# Exploring an antibody's interface with integrase

The target is an integrase, or possibly one domain of it.

Target sequence: MSNQVALARLGLEIAKMRKSCTPVPDRTFVMGMIEMAEFAEIIDTRTANRYRDALDAKFVERNTHLKGVSA

The binder is an antibody Fv, made of heavy-chain and light-chain variable domains.

Starting sequences: VH: EVQLLESGGGLVQPGGSLRLSCAASGFTDRNLPASWVRQAPGKGLEWVSSILIDPNDKYYADSVKGRFTISRDNSKNTLYLQMNSLRAEDTAVYYCARKYVKRGGGIIFETVWGQGTTVTVSS VL: QAVLTQPASLSASPGASASLTCTLRSGLSVGDHSIYWYQQKPGSPPQYLLRYLSDKYKQQGSGVPSRFSGSKDASANAGILLISGLQSEDEADYYCMIWHNNGHVFGGGTKLTVL

Folding the sequences together gives this model.
Amino acid sequence: MSNQVALARLGLEIAKMRKSCTPVPDRTFVMGMIEMAEFAEIIDTRTANRYRDALDAKFVERNTHLKGVSA
Amino acid sequence: EVQLLESGGGLVQPGGSLRLSCAASGFTDRNLPASWVRQAPGKGLEWVSSILIDPNDKYYADSVKGRFTISRDNSKNTLYLQMNSLRAEDTAVYYCARKYVKRGGGIIFETVWGQGTTVTVSS
Amino acid sequence: QAVLTQPASLSASPGASASLTCTLRSGLSVGDHSIYWYQQKPGSPPQYLLRYLSDKYKQQGSGVPSRFSGSKDASANAGILLISGLQSEDEADYYCMIWHNNGHVFGGGTKLTVL
Repeated sequence: MSNQVALARLGLEIAKMRKSCTPVPDRTFVMGMIEMAEFAEIIDTRTANRYRDALDAKFVERNTHLKGVSA
Repeated sequence: EVQLLESGGGLVQPGGSLRLSCAASGFTDRNLPASWVRQAPGKGLEWVSSILIDPNDKYYADSVKGRFTISRDNSKNTLYLQMNSLRAEDTAVYYCARKYVKRGGGIIFETVWGQGTTVTVSS
Repeated sequence: QAVLTQPASLSASPGASASLTCTLRSGLSVGDHSIYWYQQKPGSPPQYLLRYLSDKYKQQGSGVPSRFSGSKDASANAGILLISGLQSEDEADYYCMIWHNNGHVFGGGTKLTVL
């Protein structure tokens, strides 16, 4: 799998957080993907941090929405 | 249970060549990044070269560029370092280090090191 | 200027804590780098200890005691390896490492003596 395909998949999984019904386990899964990509030196730390920030922003937004709807 | 074993070190004159090998055992993932790191007598660790998941992604320290070549044979689970035009300052213990994903109660990313092989470049 | 600077030596008493620093040169920010730590005992190869980016993004190596931990001091532009409850077997050389310019860069190492 090329680095470009792996990066496209990572971006897609972060975007899917917007409609996740299970944001806690989904965040854990995508965070594992980011950690593996950095570990395998597919992305550098600066790039991994951009993905981490994007994921956390999507997680907070989605988790807040779900808590508001169910409350 | 994973193990790395370097070989191919020895005594060589300046300008000579050596080929180091690092045999891996117990690894199920054969293409994770691997590196050579050397340590001169009484000195610290110095990164020499890395080969990434894509075997065309090879990187070298400036001190060895053009003289050393890293390669990997995944069918033999073996990492190589071809060292040409050796100099006295290349004298060191050479370690191979390999990325490893340990599974159990969770997933841990670590680096596994071999025992090292000694290269001495001397007239 | 070296990319990573570590003090050459540090001494501490058994049971105390040691704080080992790894300072990045100007132009690099410690916040942008995962800091990797390795321990090397005399006559042995290095062994991986842990990786620290932040309290959210860190991982201990397999079998590494919890008394080893990472942190950062942003004002000093430094990564920190904290060893609490020092034991005699913690006497070793400690190296930090970052991924920089497609290569690995090690600090010069700190010899920790437990007296």

The site is mostly helical and includes a loop from target Glu41 to Asp44. It mixes acidic residues (Glu35, Glu38, Glu41), hydrophobic ones (Met31, Met36, Phe39), polar Asn49 and basic Arg52.

All structures and shifts in binding described here are computed rather than measured. Numbering runs sequentially along each chain and follows no antibody scheme. Each variant is compared with the parent sequence, the best design so far.

## Light-chain tryptophan 99 to arginine

Is binding to the target enhanced by this change?

Prediction: Yes, enhanced. In CDR-L3, tryptophan rests against target Glu41, Ile43 and Asp44. Arginine still touches Glu41, but also forms a salt bridge with it and hydrogen bonds to the backbone of target Glu38 and Ile43. A positive side chain with several hydrogen-bond donors probably suits this acidic loop. Elsewhere, the light-chain Asp32 backbone gains a hydrogen bond to target Asn49. The change is kept.

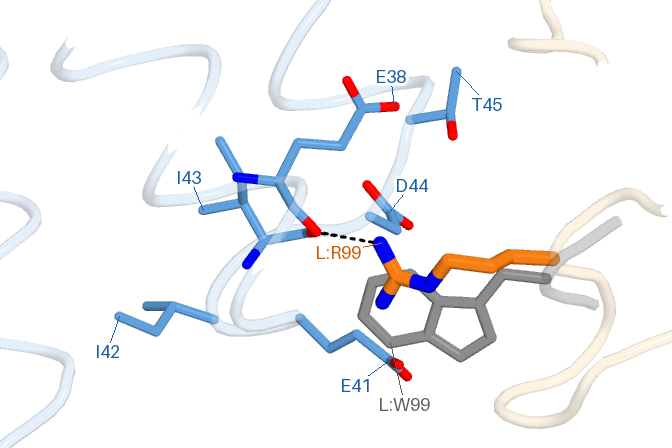
Light-chain tryptophan 99 (gray) to arginine (orange), with target residues including Glu38, Glu41 and Ile43 in blue. Throughout, dashed lines are the polar contacts of just the one model drawn; some don't hold up in repeat predictions, and the text doesn't count them.

## Light-chain serine 34 to lysine

Does lysine here strengthen the binder's hold on the target?

Prediction: Yes, it strengthens binding. The CDR-L1 serine makes a hydrogen bond to target Glu38, whereas lysine lies along Glu38 and forms salt bridges with both it and Glu35. These pairings apparently outweigh the repulsion from nearby target Arg52. Lysine joins the parent sequence.

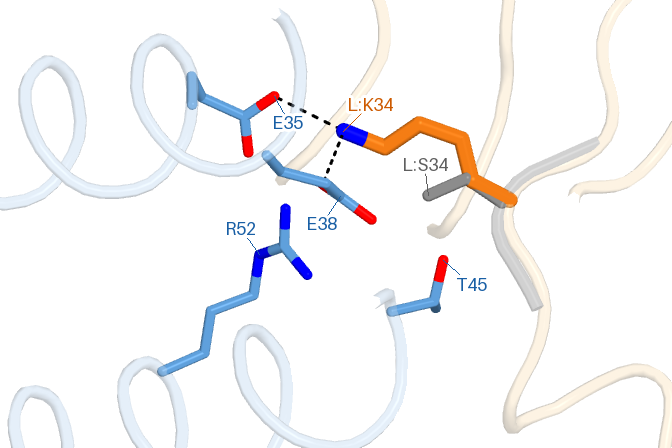
Light-chain serine 34 to lysine, with target Glu35, Glu38 and Arg52.

## Heavy-chain tyrosine 100 to asparagine; light-chain leucine 53 to isoleucine and arginine 99 to tyrosine

Are these changes deleterious to binding?

Prediction: Yes, severely. The complex cannot be modelled reliably, so the new contacts are unknown. Losing the salt bridge and hydrogen bonds of light-chain Arg99 is a plausible cause, although the other changes may contribute. The parent sequence stays.

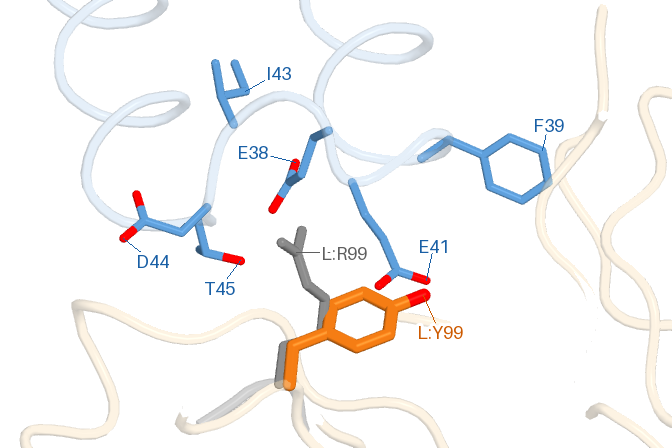
Light-chain arginine 99 to tyrosine, with target Glu38, Glu41 and Ile43.

## Heavy-chain isoleucine 53 to tryptophan; light-chain lysine 34 to histidine and histidine 104 to asparagine

Which word fits this variant's binding: stronger or weaker?

Prediction: Weaker. Light-chain His34 offers target Glu38 a hydrogen bond in place of lysine's salt bridges, and light-chain Asn104 loses histidine's hydrogen bond to target Glu41. Heavy-chain Trp53 meets target Ala40 more fully than isoleucine does, but that seems too little to compensate. None of the changes is kept.

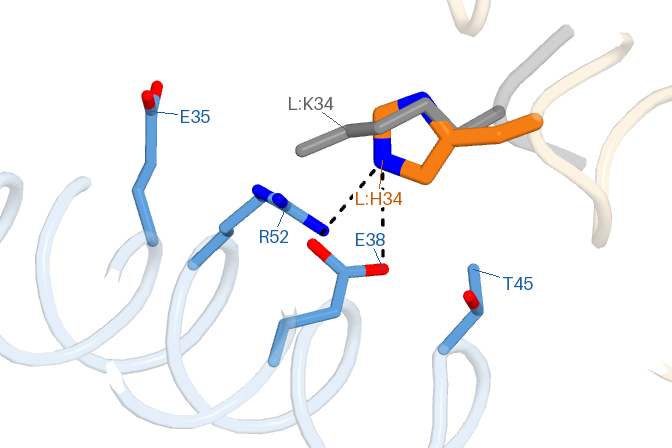
Light-chain lysine 34 to histidine, with target Glu35, Glu38 and Arg52.

## Heavy-chain lysine 99 to glutamate

Is this variant a stronger or weaker binder than the parent sequence?

Prediction: Much weaker. This CDR-H3 lysine pairs with target Glu41, leans on Phe39 and donates a hydrogen bond to the Phe39 backbone. The variant yields no trustworthy structure, but a negative charge would probably repel Glu41. Lysine stays.

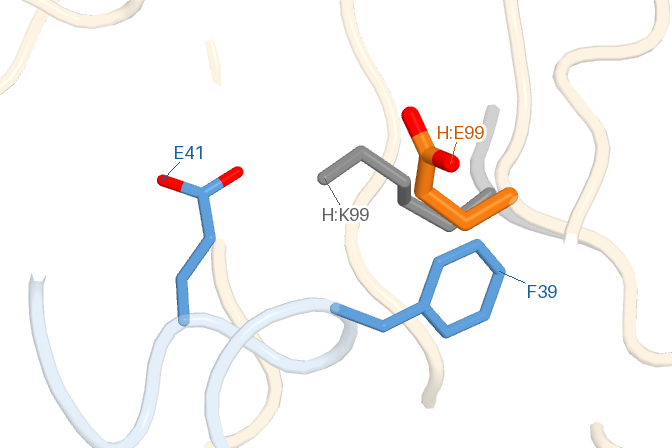
Heavy-chain lysine 99 to glutamate, with target Phe39 and Glu41.

## Light-chain lysine 34 to serine, tyrosine 57 to arginine and arginine 99 to tryptophan

What binding outcome is expected from this combination?

Prediction: Likely impaired relative to the parent sequence. Two changes restore starting residues, removing their positions' salt bridges to target Glu35, Glu38 and Glu41. Light-chain Arg57 also gives up tyrosine's contact with target Met31 and brings positive charge near target Arg27 and Arg52. Any of these could hurt, and the variant is dropped.

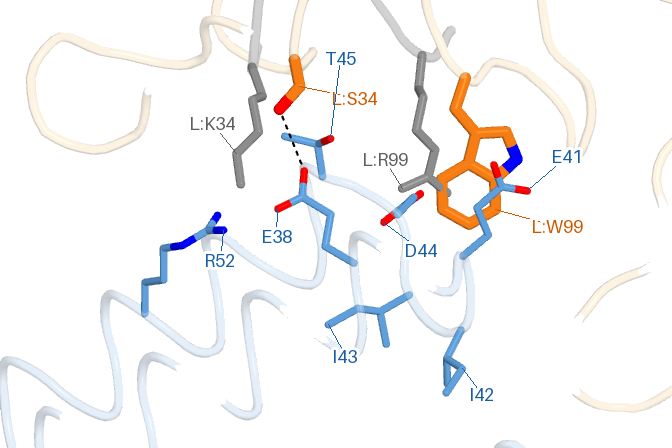
Light-chain arginine 99 to tryptophan and lysine 34 to serine, with target Glu38, Glu41 and Arg52.

## Heavy-chain glutamate 110 to isoleucine

Is binding enhanced by isoleucine at this position?

Prediction: No, essentially unaltered. Both side chains only graze target Phe39, which may explain why removing the charge matters so little. Glutamate stays.

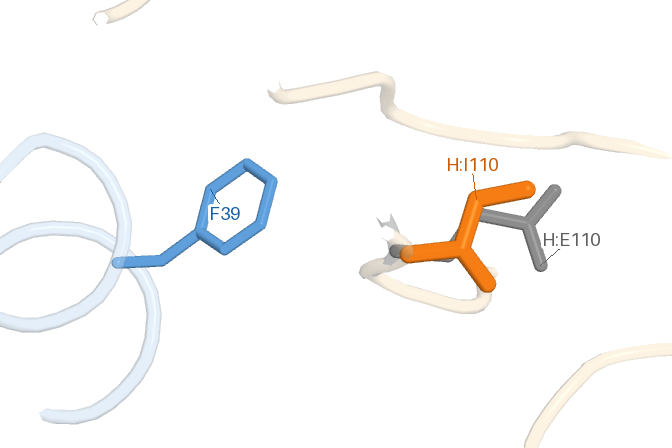
Heavy-chain glutamate 110 to isoleucine, with target Phe39.

## Heavy-chain aspartate 57 to glutamate; light-chain arginine 51 to asparagine

Does this pair strengthen the hold on the target?

Prediction: No, binding stays roughly where it was. Heavy-chain Glu57 just reaches target Asn3, where aspartate has no lasting contact. In the light-chain framework, Asn51 loses arginine's salt bridge to target Glu35. That bridge may be dispensable because light-chain Lys34 also pairs with Glu35. Neither change is adopted.

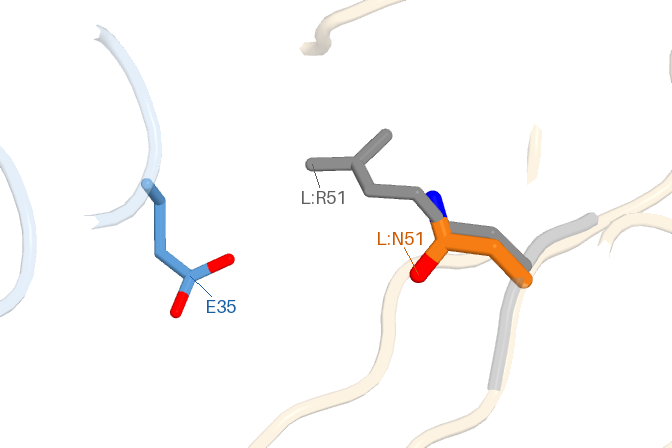
Light-chain arginine 51 to asparagine, with target Glu35.

## Heavy-chain lysine 99 to valine and phenylalanine 109 to tyrosine; light-chain leucine 53 to methionine

Is this combination deleterious to binding?

Prediction: Yes, highly deleterious. No dependable binding arrangement emerges. Valine cannot replace lysine's salt bridge to target Glu41, and tyrosine adds a hydroxyl to a ring that sits against target Glu35, Met36 and Phe39 in the parent. The effects cannot be separated, and the variant is discarded.

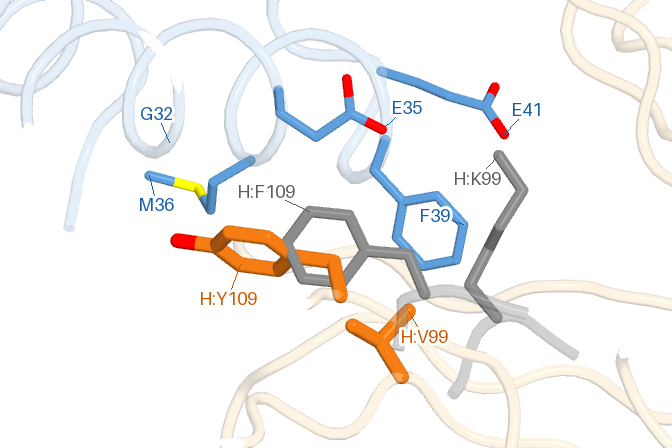
Heavy-chain phenylalanine 109 to tyrosine and lysine 99 to valine, with target Met36, Phe39 and Glu41.

## Heavy-chain phenylalanine 109 to leucine; light-chain leucine 53 to tyrosine

Stronger or weaker: which describes binding with this pair?

Prediction: Stronger. Heavy-chain Leu109 loses contact with target Glu35 but keeps the hydrophobic Met36 and Phe39. In CDR-L2, Tyr53 retains leucine's contact with target Arg52 and adds packing and a hydrogen bond with Asn49. Light-chain Tyr57 now touches target Glu35 too. The broader CDR-L2 contact may explain the gain, though neither change is isolated. Both carry forward.

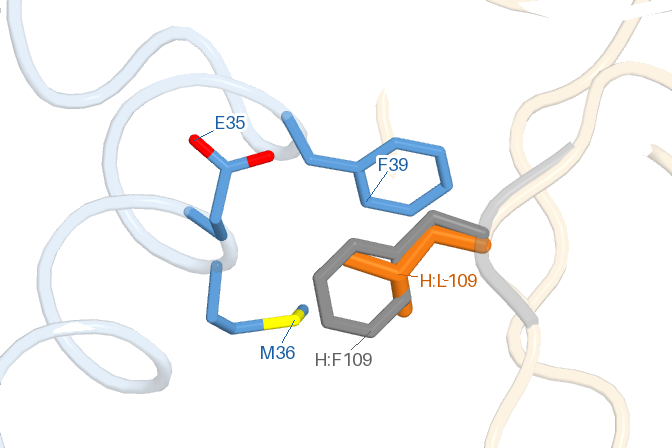
Heavy-chain phenylalanine 109 to leucine, with target Glu35, Met36 and Phe39.

## Light-chain lysine 34 to arginine and tyrosine 57 to glutamate

Does this variant bind more strongly or more weakly than the parent sequence?

Prediction: Far more weakly. Light-chain Arg34 pairs with target Glu38 but no longer with Glu35. Light-chain Glu57 gains a salt bridge to target Arg52 at the cost of the ring's packing against Met31, Glu35 and Arg52. Light-chain Lys56 also loses its bridge to target Asp56, and heavy-chain Leu109 shifts from target Met36 to Glu35. The new charge pair apparently cannot repay these losses. The parent sequence stands.

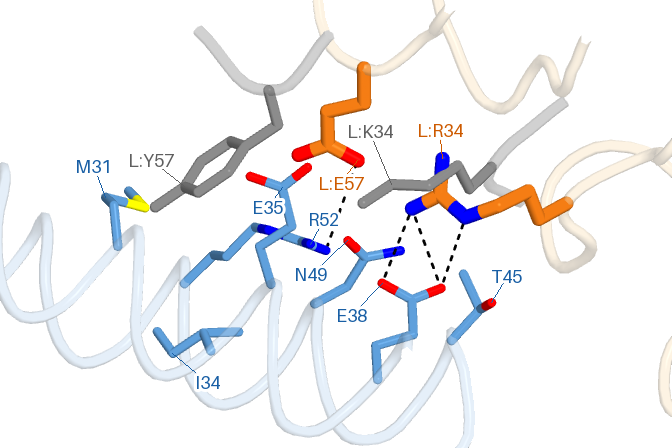
Light-chain lysine 34 to arginine and tyrosine 57 to glutamate, with target Met31, Glu35, Glu38 and Arg52.

## Heavy-chain threonine 111 to isoleucine; light-chain lysine 56 to serine and histidine 104 to lysine

How is binding expected to compare with the parent sequence?

Prediction: Likely improved. Heavy-chain Ile111 settles against target Phe39, whereas threonine has no stable contact. Light-chain Lys104 replaces a hydrogen bond to target Glu41 with a salt bridge. Light-chain Ser56 gives up a bridge to target Asp56 but removes a positive charge near target Arg27. Any of these may help, and all three are kept.

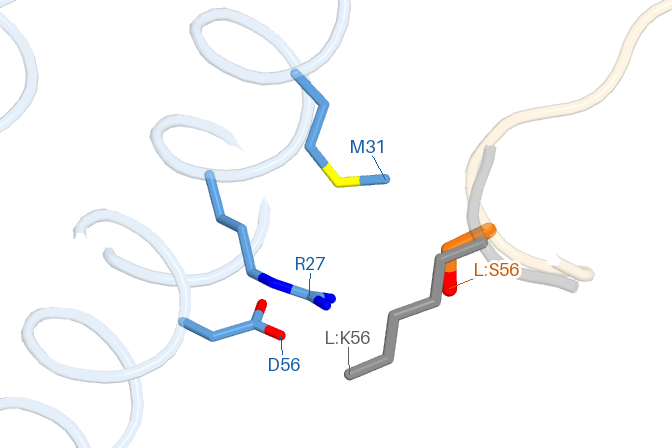
Light-chain lysine 56 to serine, with target Arg27, Met31 and Asp56.

## Heavy-chain tyrosine 100 to proline; light-chain tyrosine 53 to valine

Is binding enhanced in this variant?

Prediction: No, greatly diminished. Light-chain Val53 touches target Thr45 instead of Asn49 and Arg52. Heavy-chain position 100 only brushes target Phe39 either way, but proline may distort CDR-H3, and heavy-chain Ile111 does lose its Phe39 contact. New light-chain contacts, including a salt bridge from Asp32 to target Arg46, seem insufficient. Both changes are dropped.

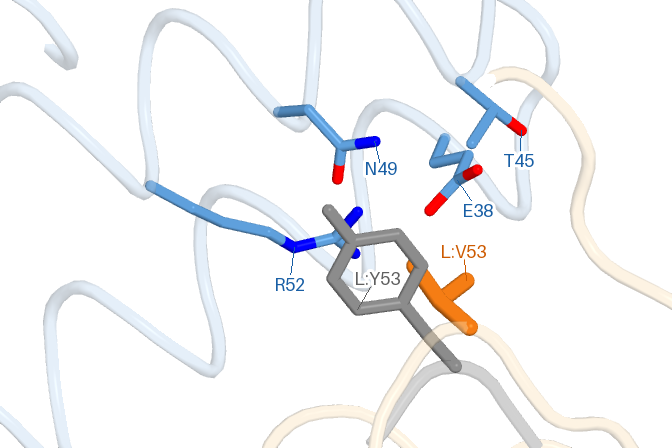
Light-chain tyrosine 53 to valine, with target Thr45, Asn49 and Arg52.

## Light-chain tyrosine 53 to asparagine and lysine 104 to histidine

Do these changes tighten the binder's hold?

Prediction: No, binding gets weaker. Light-chain Asn53 preserves a hydrogen bond to target Asn49 but lacks the ring's packing against Asn49 and Arg52. Light-chain His104 returns from a salt bridge to a hydrogen bond with target Glu41. Either loss could matter, and the parent sequence remains.

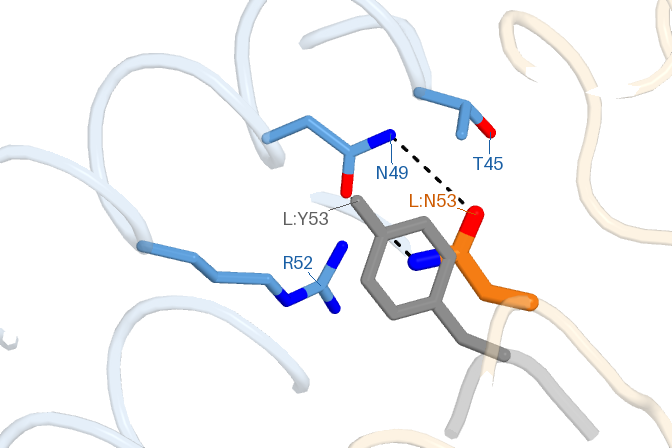
Light-chain tyrosine 53 to asparagine, with target Thr45, Asn49 and Arg52.

## Heavy-chain proline 33 to glutamine and glutamate 110 to isoleucine; light-chain arginine 99 to asparagine

Is this set of changes deleterious to binding?

Prediction: Yes, strongly so. The binder's placement is too uncertain to read contacts from. In the parent, heavy-chain Pro33 fits against target Ala40 and Glu41, while light-chain Arg99 pairs with Glu41. Their replacement is the likelier cause, since the position 110 change alone is neutral in an earlier parent. Nothing carries forward.

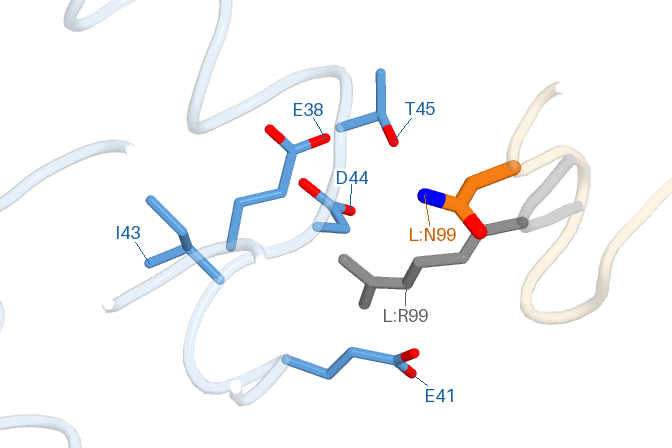
Light-chain arginine 99 to asparagine, with target Glu38, Glu41 and Ile43.

## Light-chain tyrosine 53 to asparagine

With this change alone, is binding stronger or weaker?

Prediction: Weaker. Asparagine again keeps the hydrogen bond to target Asn49 without packing against it or Arg52. Other contacts rearrange: light-chain Tyr57 leaves target Glu35, and light-chain Arg99 loses its bond to the target Glu38 backbone. Tyrosine's ring therefore seems to contribute something a hydrogen bond alone cannot. Tyrosine stays.

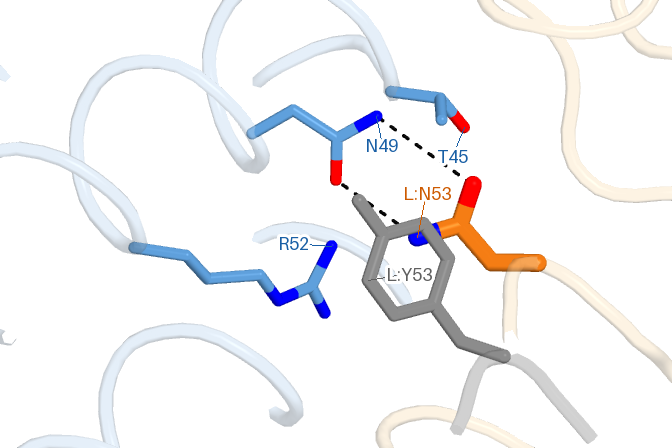
Light-chain tyrosine 53 to asparagine, beside target Thr45, Asn49 and Arg52.

## Heavy-chain glutamate 110 to isoleucine, in the current parent sequence

Does this change now give a stronger or weaker binder?

Prediction: Neither, about on par with the parent. As before, both residues make only glancing contact with target Phe39, so isoleucine probably has little surface to bury. It is not adopted.

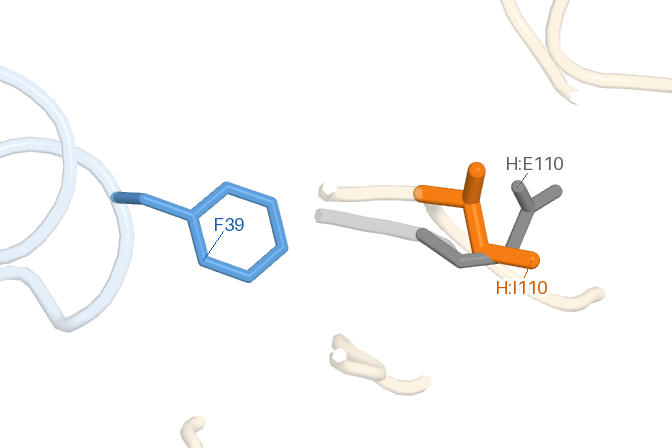
Heavy-chain glutamate 110 to isoleucine, beside target Phe39.

## Heavy-chain isoleucine 111 to leucine; light-chain tyrosine 57 to phenylalanine and arginine 99 to tyrosine

What is the expected effect on binding?

Prediction: Likely much impaired relative to the parent sequence. There is no credible model of the complex to explain why. The first two changes are chemically conservative, so suspicion falls on losing light-chain Arg99 and its bonds to target Glu38, Glu41 and Ile43, though that change is not isolated. The variant is set aside.

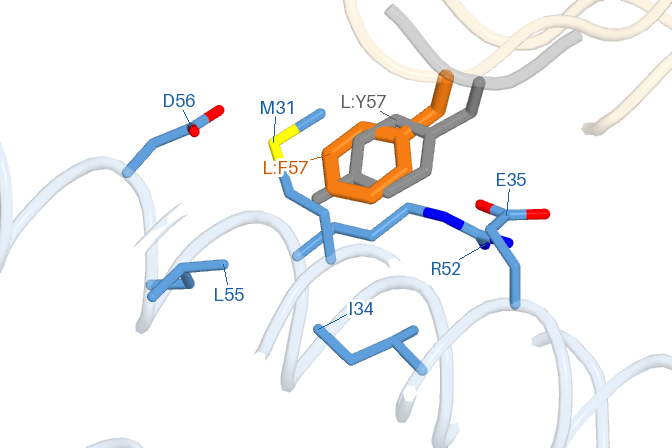
Light-chain tyrosine 57 to phenylalanine, with target Met31, Glu35 and Arg52.

## The resulting design and what the target favors

The best design carries heavy-chain Leu109 and Ile111 with light-chain Lys34, Tyr53, Ser56, Arg99 and Lys104. It is predicted to bind far better than the start, with moderate confidence in its modelled interface.

Final sequences: VH: EVQLLESGGGLVQPGGSLRLSCAASGFTDRNLPASWVRQAPGKGLEWVSSILIDPNDKYYADSVKGRFTISRDNSKNTLYLQMNSLRAEDTAVYYCARKYVKRGGGIILEIVWGQGTTVTVSS VL: QAVLTQPASLSASPGASASLTCTLRSGLSVGDHKIYWYQQKPGSPPQYLLRYYSDSYKQQGSGVPSRFSGSKDASANAGILLISGLQSEDEADYYCMIRHNNGKVFGGGTKLTVL

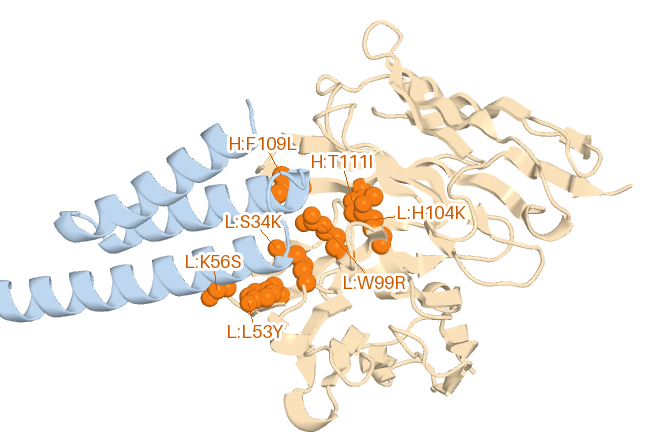
The whole final complex, with the target pale blue, the binder pale orange and side chains that differ from the start as orange spheres.

The predictions favor positive side chains facing the target's glutamates. Heavy-chain Lys99 and light-chain Arg99 and Lys104 surround target Glu41, while light-chain Lys34 spans target Glu35 and Glu38. Single changes support each of these except Lys104, which enters alongside other changes.

They also favor nonpolar cover for target Met36 and Phe39, supplied by heavy-chain Val101, Leu109 and Ile111, with heavy-chain Pro33 against target Ala40. Around target Met31, Asn49 and Arg52, the preferred side chains are tyrosines at light-chain 53 and 57, with more direct evidence for 53. Heavy-chain position 110 accepts either glutamate or isoleucine.

The predictions argue against placing negative charge beside target Glu41, removing the basic residue at position 99 of either antibody chain, or trading the CDR-L2 rings for small or charged side chains, even when a hydrogen bond or salt bridge is on offer.